The target is the phosphopantetheine attachment site from Prochlorococcus sp. MIT 1306.

Target sequence: MEVPLSSNQQTSNIDGLSIGYNDFRSWLLKYVDDVWGLPDGFDMDNGDICFEEIGLDSLEAHMMASLIEDDFNITFDPGILLEHSTLNKLASHFTK

Starting nanobody, numbered sequentially along its chain: EVQLVESGGGLVQAGGSLRLSCVASGIAFNSKIQAWYRQPPGNERDWVATILDDRAASADSVKGRFTVSRDNAKNTLYLQMNSLEPEDTATYYCWDAAHRIWGQGTLVTVSS

Predicted starting complex, target first:
């Protein structure tokens, strides 16, 4: 069930993504926690994750991109994860 | 120790079906992310399908033909492969996200 029905946010790389920053960031944090685990005492409100530092590689990028595509019913190029190299930057990019 | 052991690979005709299994020992598959990858001969390892909690996703090349599932009571990940094509020939690997471990692989050969 999609919540943000009225949002018309402009994202340069994803058409139709209507989820807000905090909701998309929460999805991303859950993914990172499930795959790598978050550090003890991670700041859930403002903390950031550098994808390269946690070991995201091209195999992982394809999986992550496909999960995003399926959960949000959009097209998502894995290369975007290399261009927006932290979790917060990625979330900002897709929710403007 | 922690191990993933794939089985069920073999030779199959194009259009056929095959079910792969990956049994885990030393860890539990409880509601974590597990995935199938494959490495075609002479090529890089590619993602095939993932199970995350109770949801699944798969690569475009296998969508509608392959189904990933998990039986937590048996600590086993499955890949049901239908409508197999020669391009599906590869060594198939099981992967567990929480421990970042791979199985040894099981070879699938699809002949025309």
């Amino acid at each position: 069930m999609e919540v943000p029905l009225s949002s018309n946010q402009q994202t340069s790389n994803i058409d139709g993504l209507s989820i807000g920053y905090n909701d998309f960031r929460s999805w991303l944090l859950k993914y990172v926690d499930d795959v790598w685990g978050l550090p003890d005492g991670f700041d859930m409100d403002n903390g950031d994750i550098c994808f390269e530092e946690i070991g995201l590689d091209s195999l992982e990028a394809h999986m992550m991109a496909s999960l995003i595509e399926d959960d949000f019913n959009i097209t998502f190029d894995p290369g975007i994860l290399l261009e927006h190299s932290t979790l917060n930057k990625l979330a900002s990019h897709f929710t403007k | 120790e922690v191990q993933l052991v794939e089985s069920g690979g073999g030779l199959v005709q194009a259009g056929g079906s095959l079910r792969l299994s990956c049994v885990a020992s030393g860890i539990a598959f409880n509601s974590k992310i597990q995935a199938w990858y494959r490495q075609p001969p002479g090529n890089e390892r590619d993602w095939v399908a993932t199970i995350l909690d109770d949801r699944a996703a798969s690569a475009d090349s296998v969508k509608g033909r392959f189904t990933v599932s998990r039986d937590n009571a048996k600590n086993t990940l499955y890949l049901q492969m239908n409508s197999l094509e020669p391009e599906d020939t590869a060594t198939y690997y099981c992967w567990d996200a929480a421990h970042r471990i791979w199985g040894q692989g099981t070879l699938v050969t699809v002949s025309s």

All structures and effects described here come from comparing computed predictions, not from measurement.

## Round 1: position 33

Binder isoleucine 33, which rests against target Asp34, changes to glutamine. The modelled interface deteriorates, and the starting design remains the parent. The variant cannot be placed reliably, so its contacts offer no explanation.

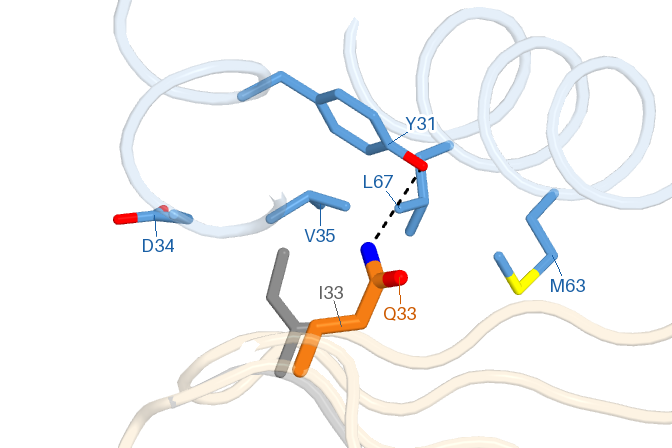
Isoleucine 33 (gray) to glutamine (orange), with target Tyr31, Asp34 and Val35 in blue. These views use one predicted model apiece and draw its polar contacts as dashes; the text goes by what most predictions agree on, which may be fewer bonds.

## Round 2: positions 54, 55, 57 and 97

This round changes aspartate 54 to serine, arginine 55 to lysine, alanine 57 to phenylalanine and alanine 97 to tyrosine. Binder Asp54 has no stable partner, Arg55 forms a salt bridge with target Asp71, and the alanines meet target Asp70 and Val35, respectively. The combination comes out behind in the prediction. Its binding geometry is uncertain, and no single substitution can be blamed.

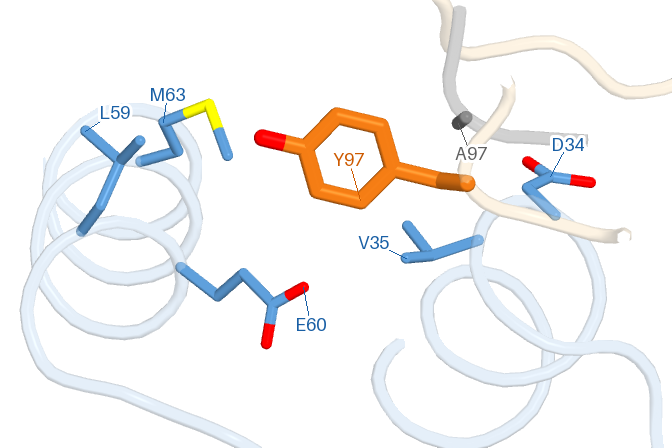
Alanine 97 to tyrosine, with target Val35, Glu60 and Met63.

## Round 3: position 52

Binder leucine 52, which grazes target Leu67, becomes isoleucine. Predicted affinity hardly moves, and the parent is kept. Ile52 sits more firmly against Leu67, but rearranging a similar hydrocarbon side chain apparently adds little.

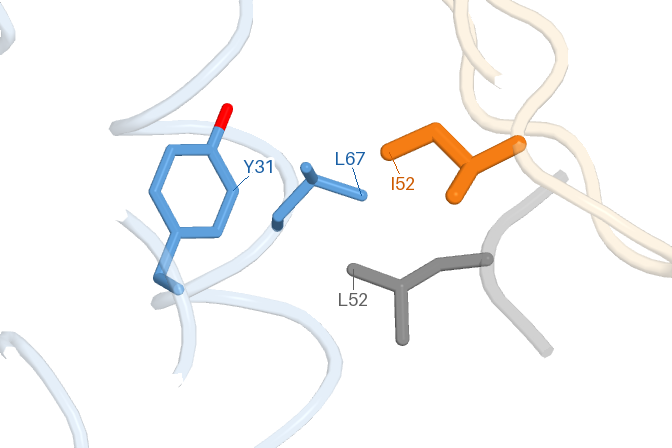
Leucine 52 to isoleucine, with target Tyr31 and Leu67.

## Round 4: position 58

Binder serine 58, in marginal contact with target Asp70, becomes glycine. The substitution is predicted to be harmless but is not adopted. Glycine keeps the same faint contact, suggesting that the hydroxyl contributes little.

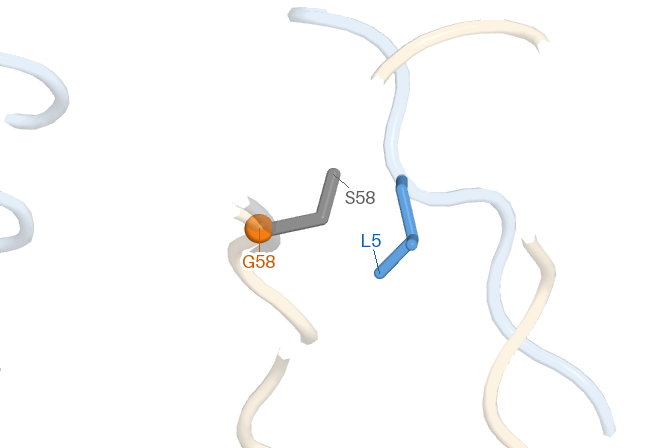
Serine 58 to glycine, with the old binder overlaid on the new pose and target Leu5 drawn.

## Round 5: positions 33, 52, 98 and 100

The substitutions are isoleucine 33 to asparagine, leucine 52 to phenylalanine, alanine 98 to aspartate and arginine 100 to valine. In the parent, Ile33 meets target Asp34 and Arg100 meets target Trp36, while Leu52 brushes target Leu67 and Ala98 skims target Asp34 and Val35. The predicted effect is negative. Without a dependable structure, the cause stays open.

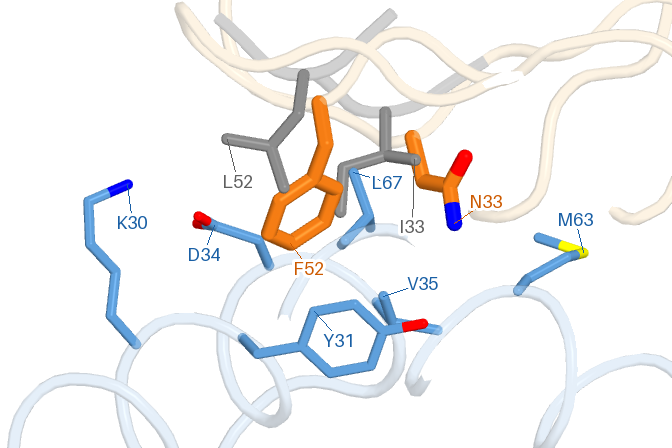
Isoleucine 33 to asparagine and leucine 52 to phenylalanine, with target Tyr31, Asp34 and Leu67.

## Round 6: position 52

Binder leucine 52, at the edge of target Leu67, changes to aspartate. Predicted affinity falls. The new contacts are unresolved, but a negative charge plausibly fits poorly near the target's hydrophobic Leu67 and acidic Asp34.

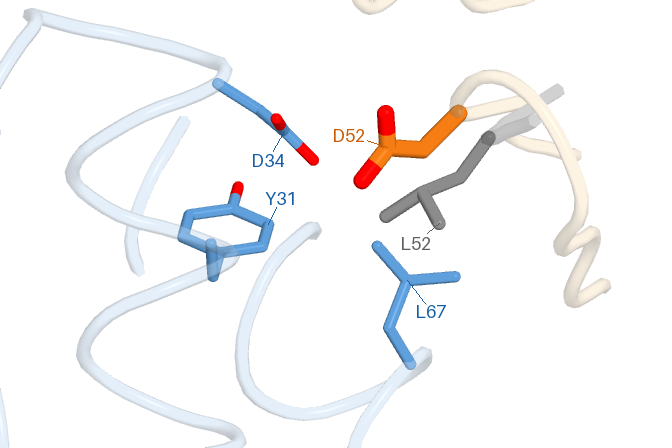
Leucine 52 to aspartate, with target Tyr31, Asp34 and Leu67.

## Round 7: positions 50, 56, 95 and 100

The binder changes threonine 50 to arginine, alanine 56 to glutamate, tryptophan 95 to tyrosine and arginine 100 to valine. Thr50 lies against target Met63 and Leu67, Trp95 against Met63 and Arg100 against target Trp36, while Ala56 just reaches target Asp70. The set is predicted to be harmful. No reliable pose emerges, though placing arginine against a hydrophobic patch is one possible cost.

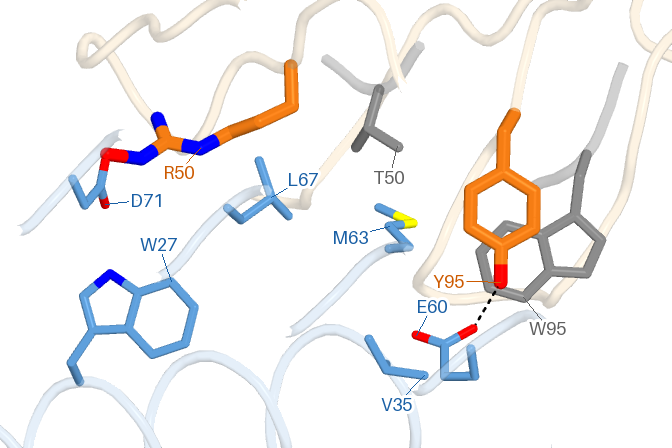
Threonine 50 to arginine and tryptophan 95 to tyrosine, with target Met63 and Leu67.

## Round 8: positions 53, 97, 98 and 100

This round combines aspartate 53 to glycine, alanine 97 to tyrosine, alanine 98 to leucine and arginine 100 to isoleucine. Binder Asp53 pairs with target Lys30, and the others, all in CDR3, lie along target Asp34, Val35 and Trp36. The variant trails the parent in the prediction. Losing the salt bridge may contribute, but the placement is too uncertain to tell.

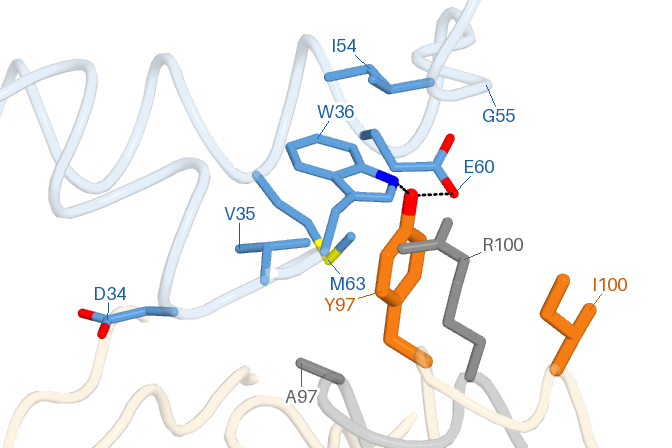
Alanine 97 to tyrosine and arginine 100 to isoleucine, with target Val35, Trp36 and Glu60.

## Round 9: position 52

Binder leucine 52, lightly touching target Leu67, changes to tyrosine. The modelled interface improves greatly, and this design becomes the parent.

Tyr52 nestles against target Tyr31, Asp34 and Leu67 and hydrogen-bonds to target Lys30 and Asp34. Elsewhere, binder Lys32 gains a salt bridge to Asp34 and binder Asp46 a hydrogen bond to target His62, while binder Thr50 and Ala57 lose some packing. A ring tipped with a hydroxyl probably serves both the nonpolar and the charged parts of this surface, as leucine, isoleucine and aspartate cannot.

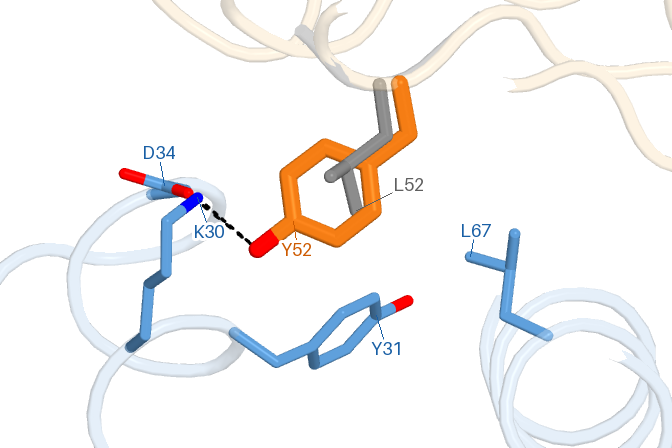
Leucine 52 to tyrosine, with target Lys30, Tyr31, Asp34 and Leu67.

## Round 10: positions 29, 31, 53 and 56

The binder changes phenylalanine 29 to isoleucine, serine 31 to asparagine, aspartate 53 to arginine and alanine 56 to threonine. The first two lack consistent contacts, Asp53 pairs with target Lys30 near the like-charged target Asp34, and Ala56 grazes target Asp70. Predicted affinity falls sharply. Repulsion between Arg53 and Lys30 is possible, but no trustworthy pose confirms it.

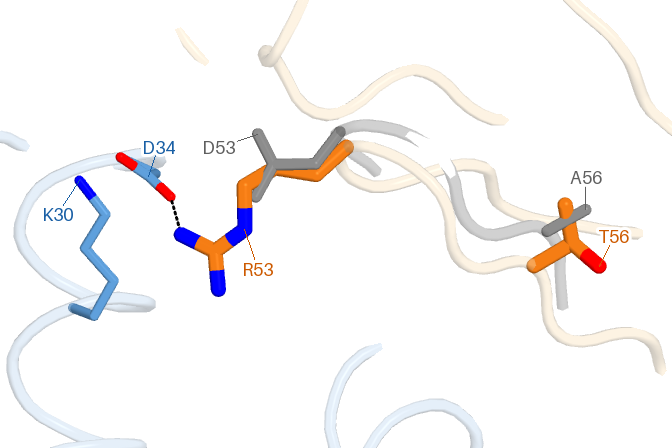
Aspartate 53 to arginine and alanine 56 to threonine, with target Lys30 and Asp34.

## Round 11: position 97

Binder alanine 97, now only skimming target Asp34 and Val35, becomes tyrosine. The predicted effect is negative. The ring reaches target Val35 and Met63, but binder Lys32 loses its salt bridge to Asp34 and binder Ile33 leaves target Tyr31. In this parent, the added bulk seems to disrupt neighbouring contacts.

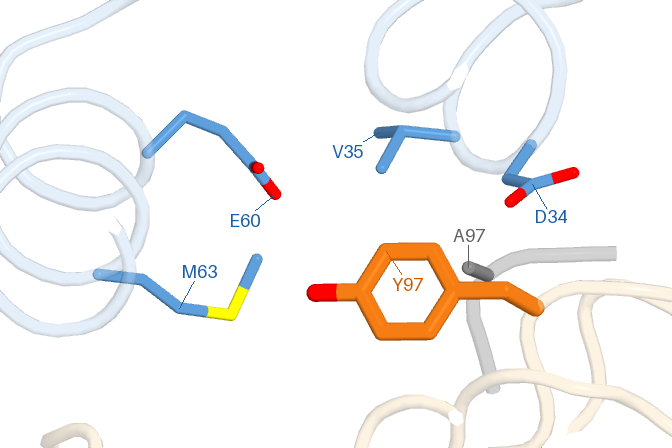
Alanine 97 to tyrosine, with target Asp34, Val35, Glu60 and Met63.

## Round 12: positions 34, 53, 58 and 97

The substitutions are glutamine 34 to leucine, aspartate 53 to arginine, serine 58 to tyrosine and alanine 97 to tyrosine. Binder Gln34 and Ser58 have no regular partners, Asp53 bridges to target Lys30, and Ala97 brushes target Asp34 and Val35. The variant comes out far behind in the prediction.

Arg53 pairs with Asp34 but sits near the positive Lys30. Tyr97 hydrogen-bonds to target Glu60, Tyr58 grazes target Ser66, and Leu34 stays unengaged. Charge repulsion and lost hydrogen bonds to target Leu59 and His62 may outweigh the gains.

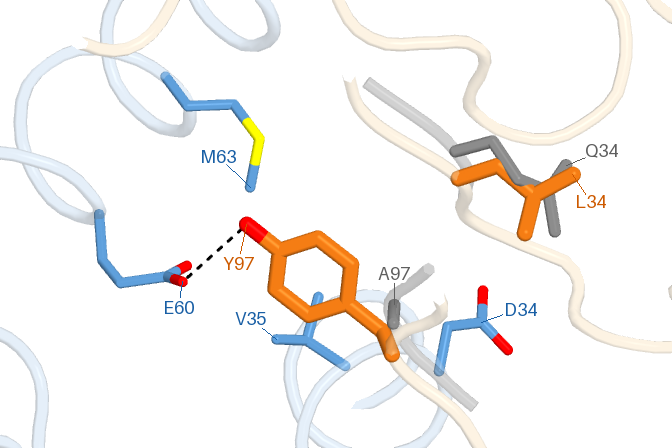
Alanine 97 to tyrosine and glutamine 34 to leucine, with target Val35, Glu60 and Met63.

## Round 13: positions 33, 53, 97 and 100

This round changes isoleucine 33 to aspartate, aspartate 53 to leucine, alanine 97 to lysine and arginine 100 to glutamine. Binder Ile33 contacts target Tyr31 and Met63, and Asp53 and Ala97 start as in round 12. Arg100 engages the target's Val35 backbone, Trp36 and Glu60. The modelled interface deteriorates severely. The geometry is unresolved, but removing the salt bridges to target Lys30 and Glu60 could matter.

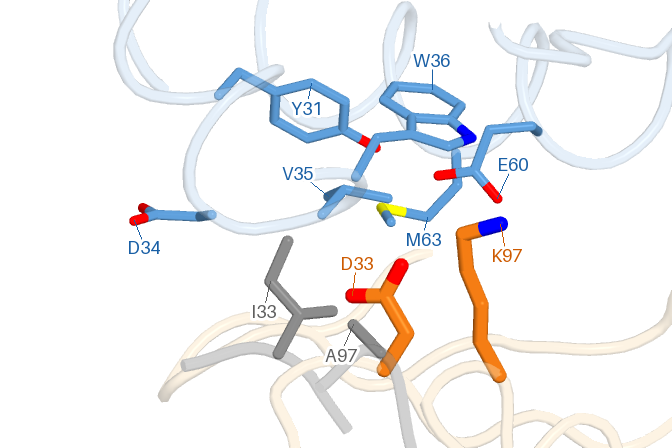
Isoleucine 33 to aspartate and alanine 97 to lysine, with target Tyr31, Val35 and Glu60.

## Round 14: position 33

Binder isoleucine 33, seated against target Tyr31 and Met63, becomes lysine. The substitution is predicted to be very harmful. No pose is credible enough to show why, although this parent may hold the charge too close to nonpolar surface.

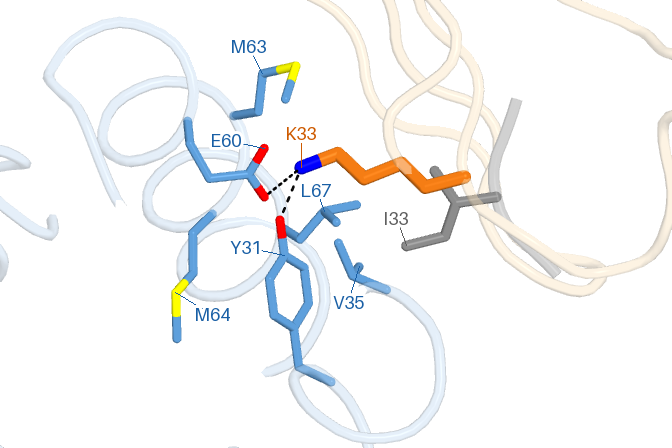
Isoleucine 33 to lysine, with target Tyr31, Val35, Glu60 and Met63.

## Round 15: position 98

Binder alanine 98, which has no lasting target contact, changes to lysine. The predicted effect is neutral, and the parent stays. Lys98 also finds no partner, which probably explains the tolerance.

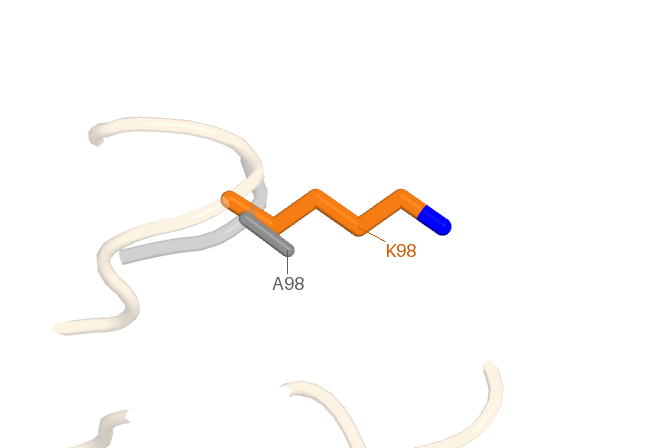
Alanine 98 to lysine, with no target residue near enough to draw.

## Round 16: positions 33, 55, 57 and 97

The substitutions are isoleucine 33 to lysine, arginine 55 to lysine, alanine 57 to phenylalanine and alanine 97 to tyrosine. Binder Ile33 rests on target Tyr31 and Met63, and Arg55 pairs with target Asp71. Ala57 grazes target Leu67 and Asp70, and Ala97 skims target Asp34 and Val35. Predicted affinity rises sharply, making this design the parent.

The binder shifts on the target. Lys33 forms a salt bridge with target Glu60, hydrogen-bonds to Tyr31 and lies against Val35. Tyr97 also meets Val35 and hydrogen-bonds to Glu60. Lys55 bridges to Asp70 and Asp71, while Phe57 covers target Met63, Ser66 and Leu67. CDR3 gains hydrogen bonds to the target backbone, whereas binder Tyr37 leaves target Leu59.

Lys33 and Tyr97 are each unfavorable alone, so the shifted pose probably lets these substitutions work together. The other three also appear in round 2, without Lys33 or Tyr52, which likewise suggests a dependence on context.

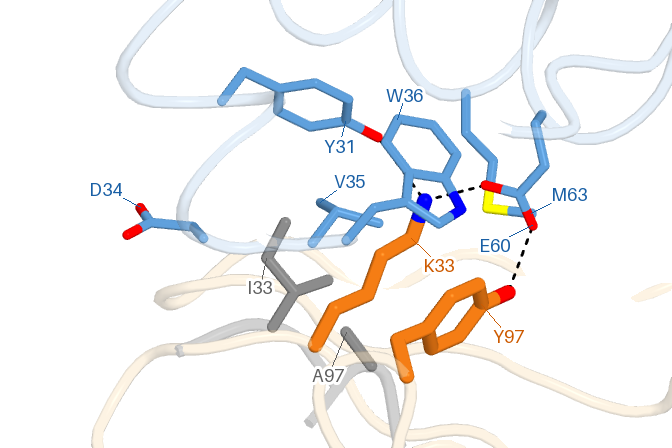
Isoleucine 33 to lysine and alanine 97 to tyrosine, with target Tyr31, Val35 and Glu60.

## Round 17: position 33

Binder lysine 33, engaging target Tyr31, Val35 and Glu60, becomes serine. The predicted effect is strongly negative, so lysine stays. Serine keeps only the Val35 contact, and binder Phe57 and Arg100 lose contacts with target Ser66 and Trp36, respectively. Lysine's reach and charge appear important in this pose.

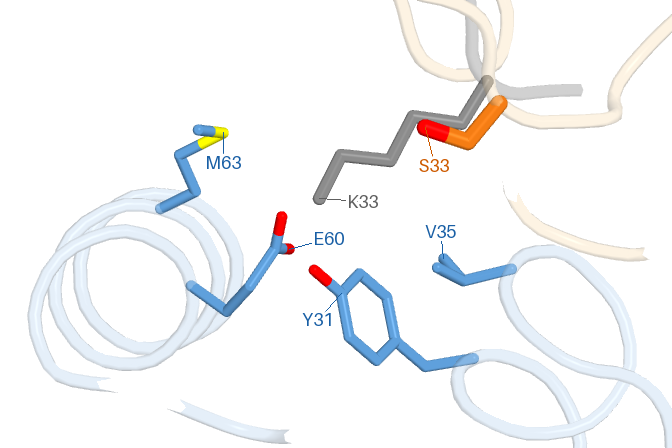
Lysine 33 to serine, with target Tyr31, Val35, Glu60 and Met63.

## Final design

The round 16 design is best overall, far ahead of the start in the prediction. It carries Lys33, Tyr52, Lys55, Phe57 and Tyr97.

Final sequence: EVQLVESGGGLVQAGGSLRLSCVASGIAFNSKKQAWYRQPPGNERDWVATIYDDKAFSADSVKGRFTVSRDNAKNTLYLQMNSLEPEDTATYYCWDYAHRIWGQGTLVTVSS

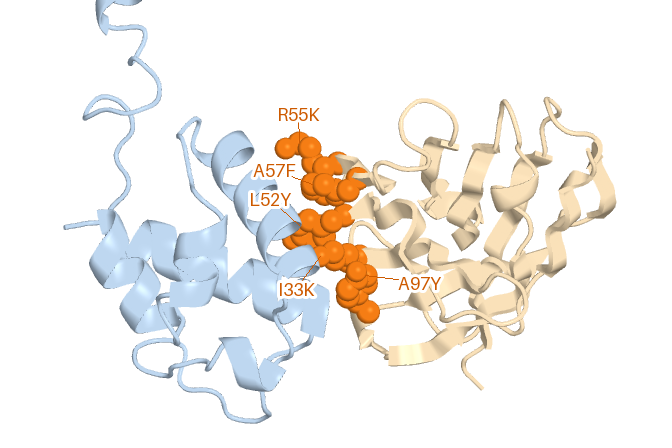
The whole final complex, with the target pale blue, the binder pale orange and side chains that differ from the start as orange spheres.

The predictions favor a binder that covers the target's nonpolar helical surface around Val35, Met63 and Leu67 while pairing with nearby charges. The clearest preferences are tyrosine at binder position 52, by target Tyr31 and Asp34, and lysine at 33, reaching target Glu60. That lysine is favored only in combination, here with lysine at 55 facing target Asp70 and Asp71 and aromatic rings at 57 and 97. Binder Trp47 and Thr50 add packing against Met63, while Ala98 and Arg100 hydrogen-bond to the target backbone.

The predictions disfavor aspartate at 52, glutamine or serine at 33, and introducing Lys33 or Tyr97 alone. Replacing binder Asp53 or Arg100 also warrants caution, though that evidence comes only from combined substitutions.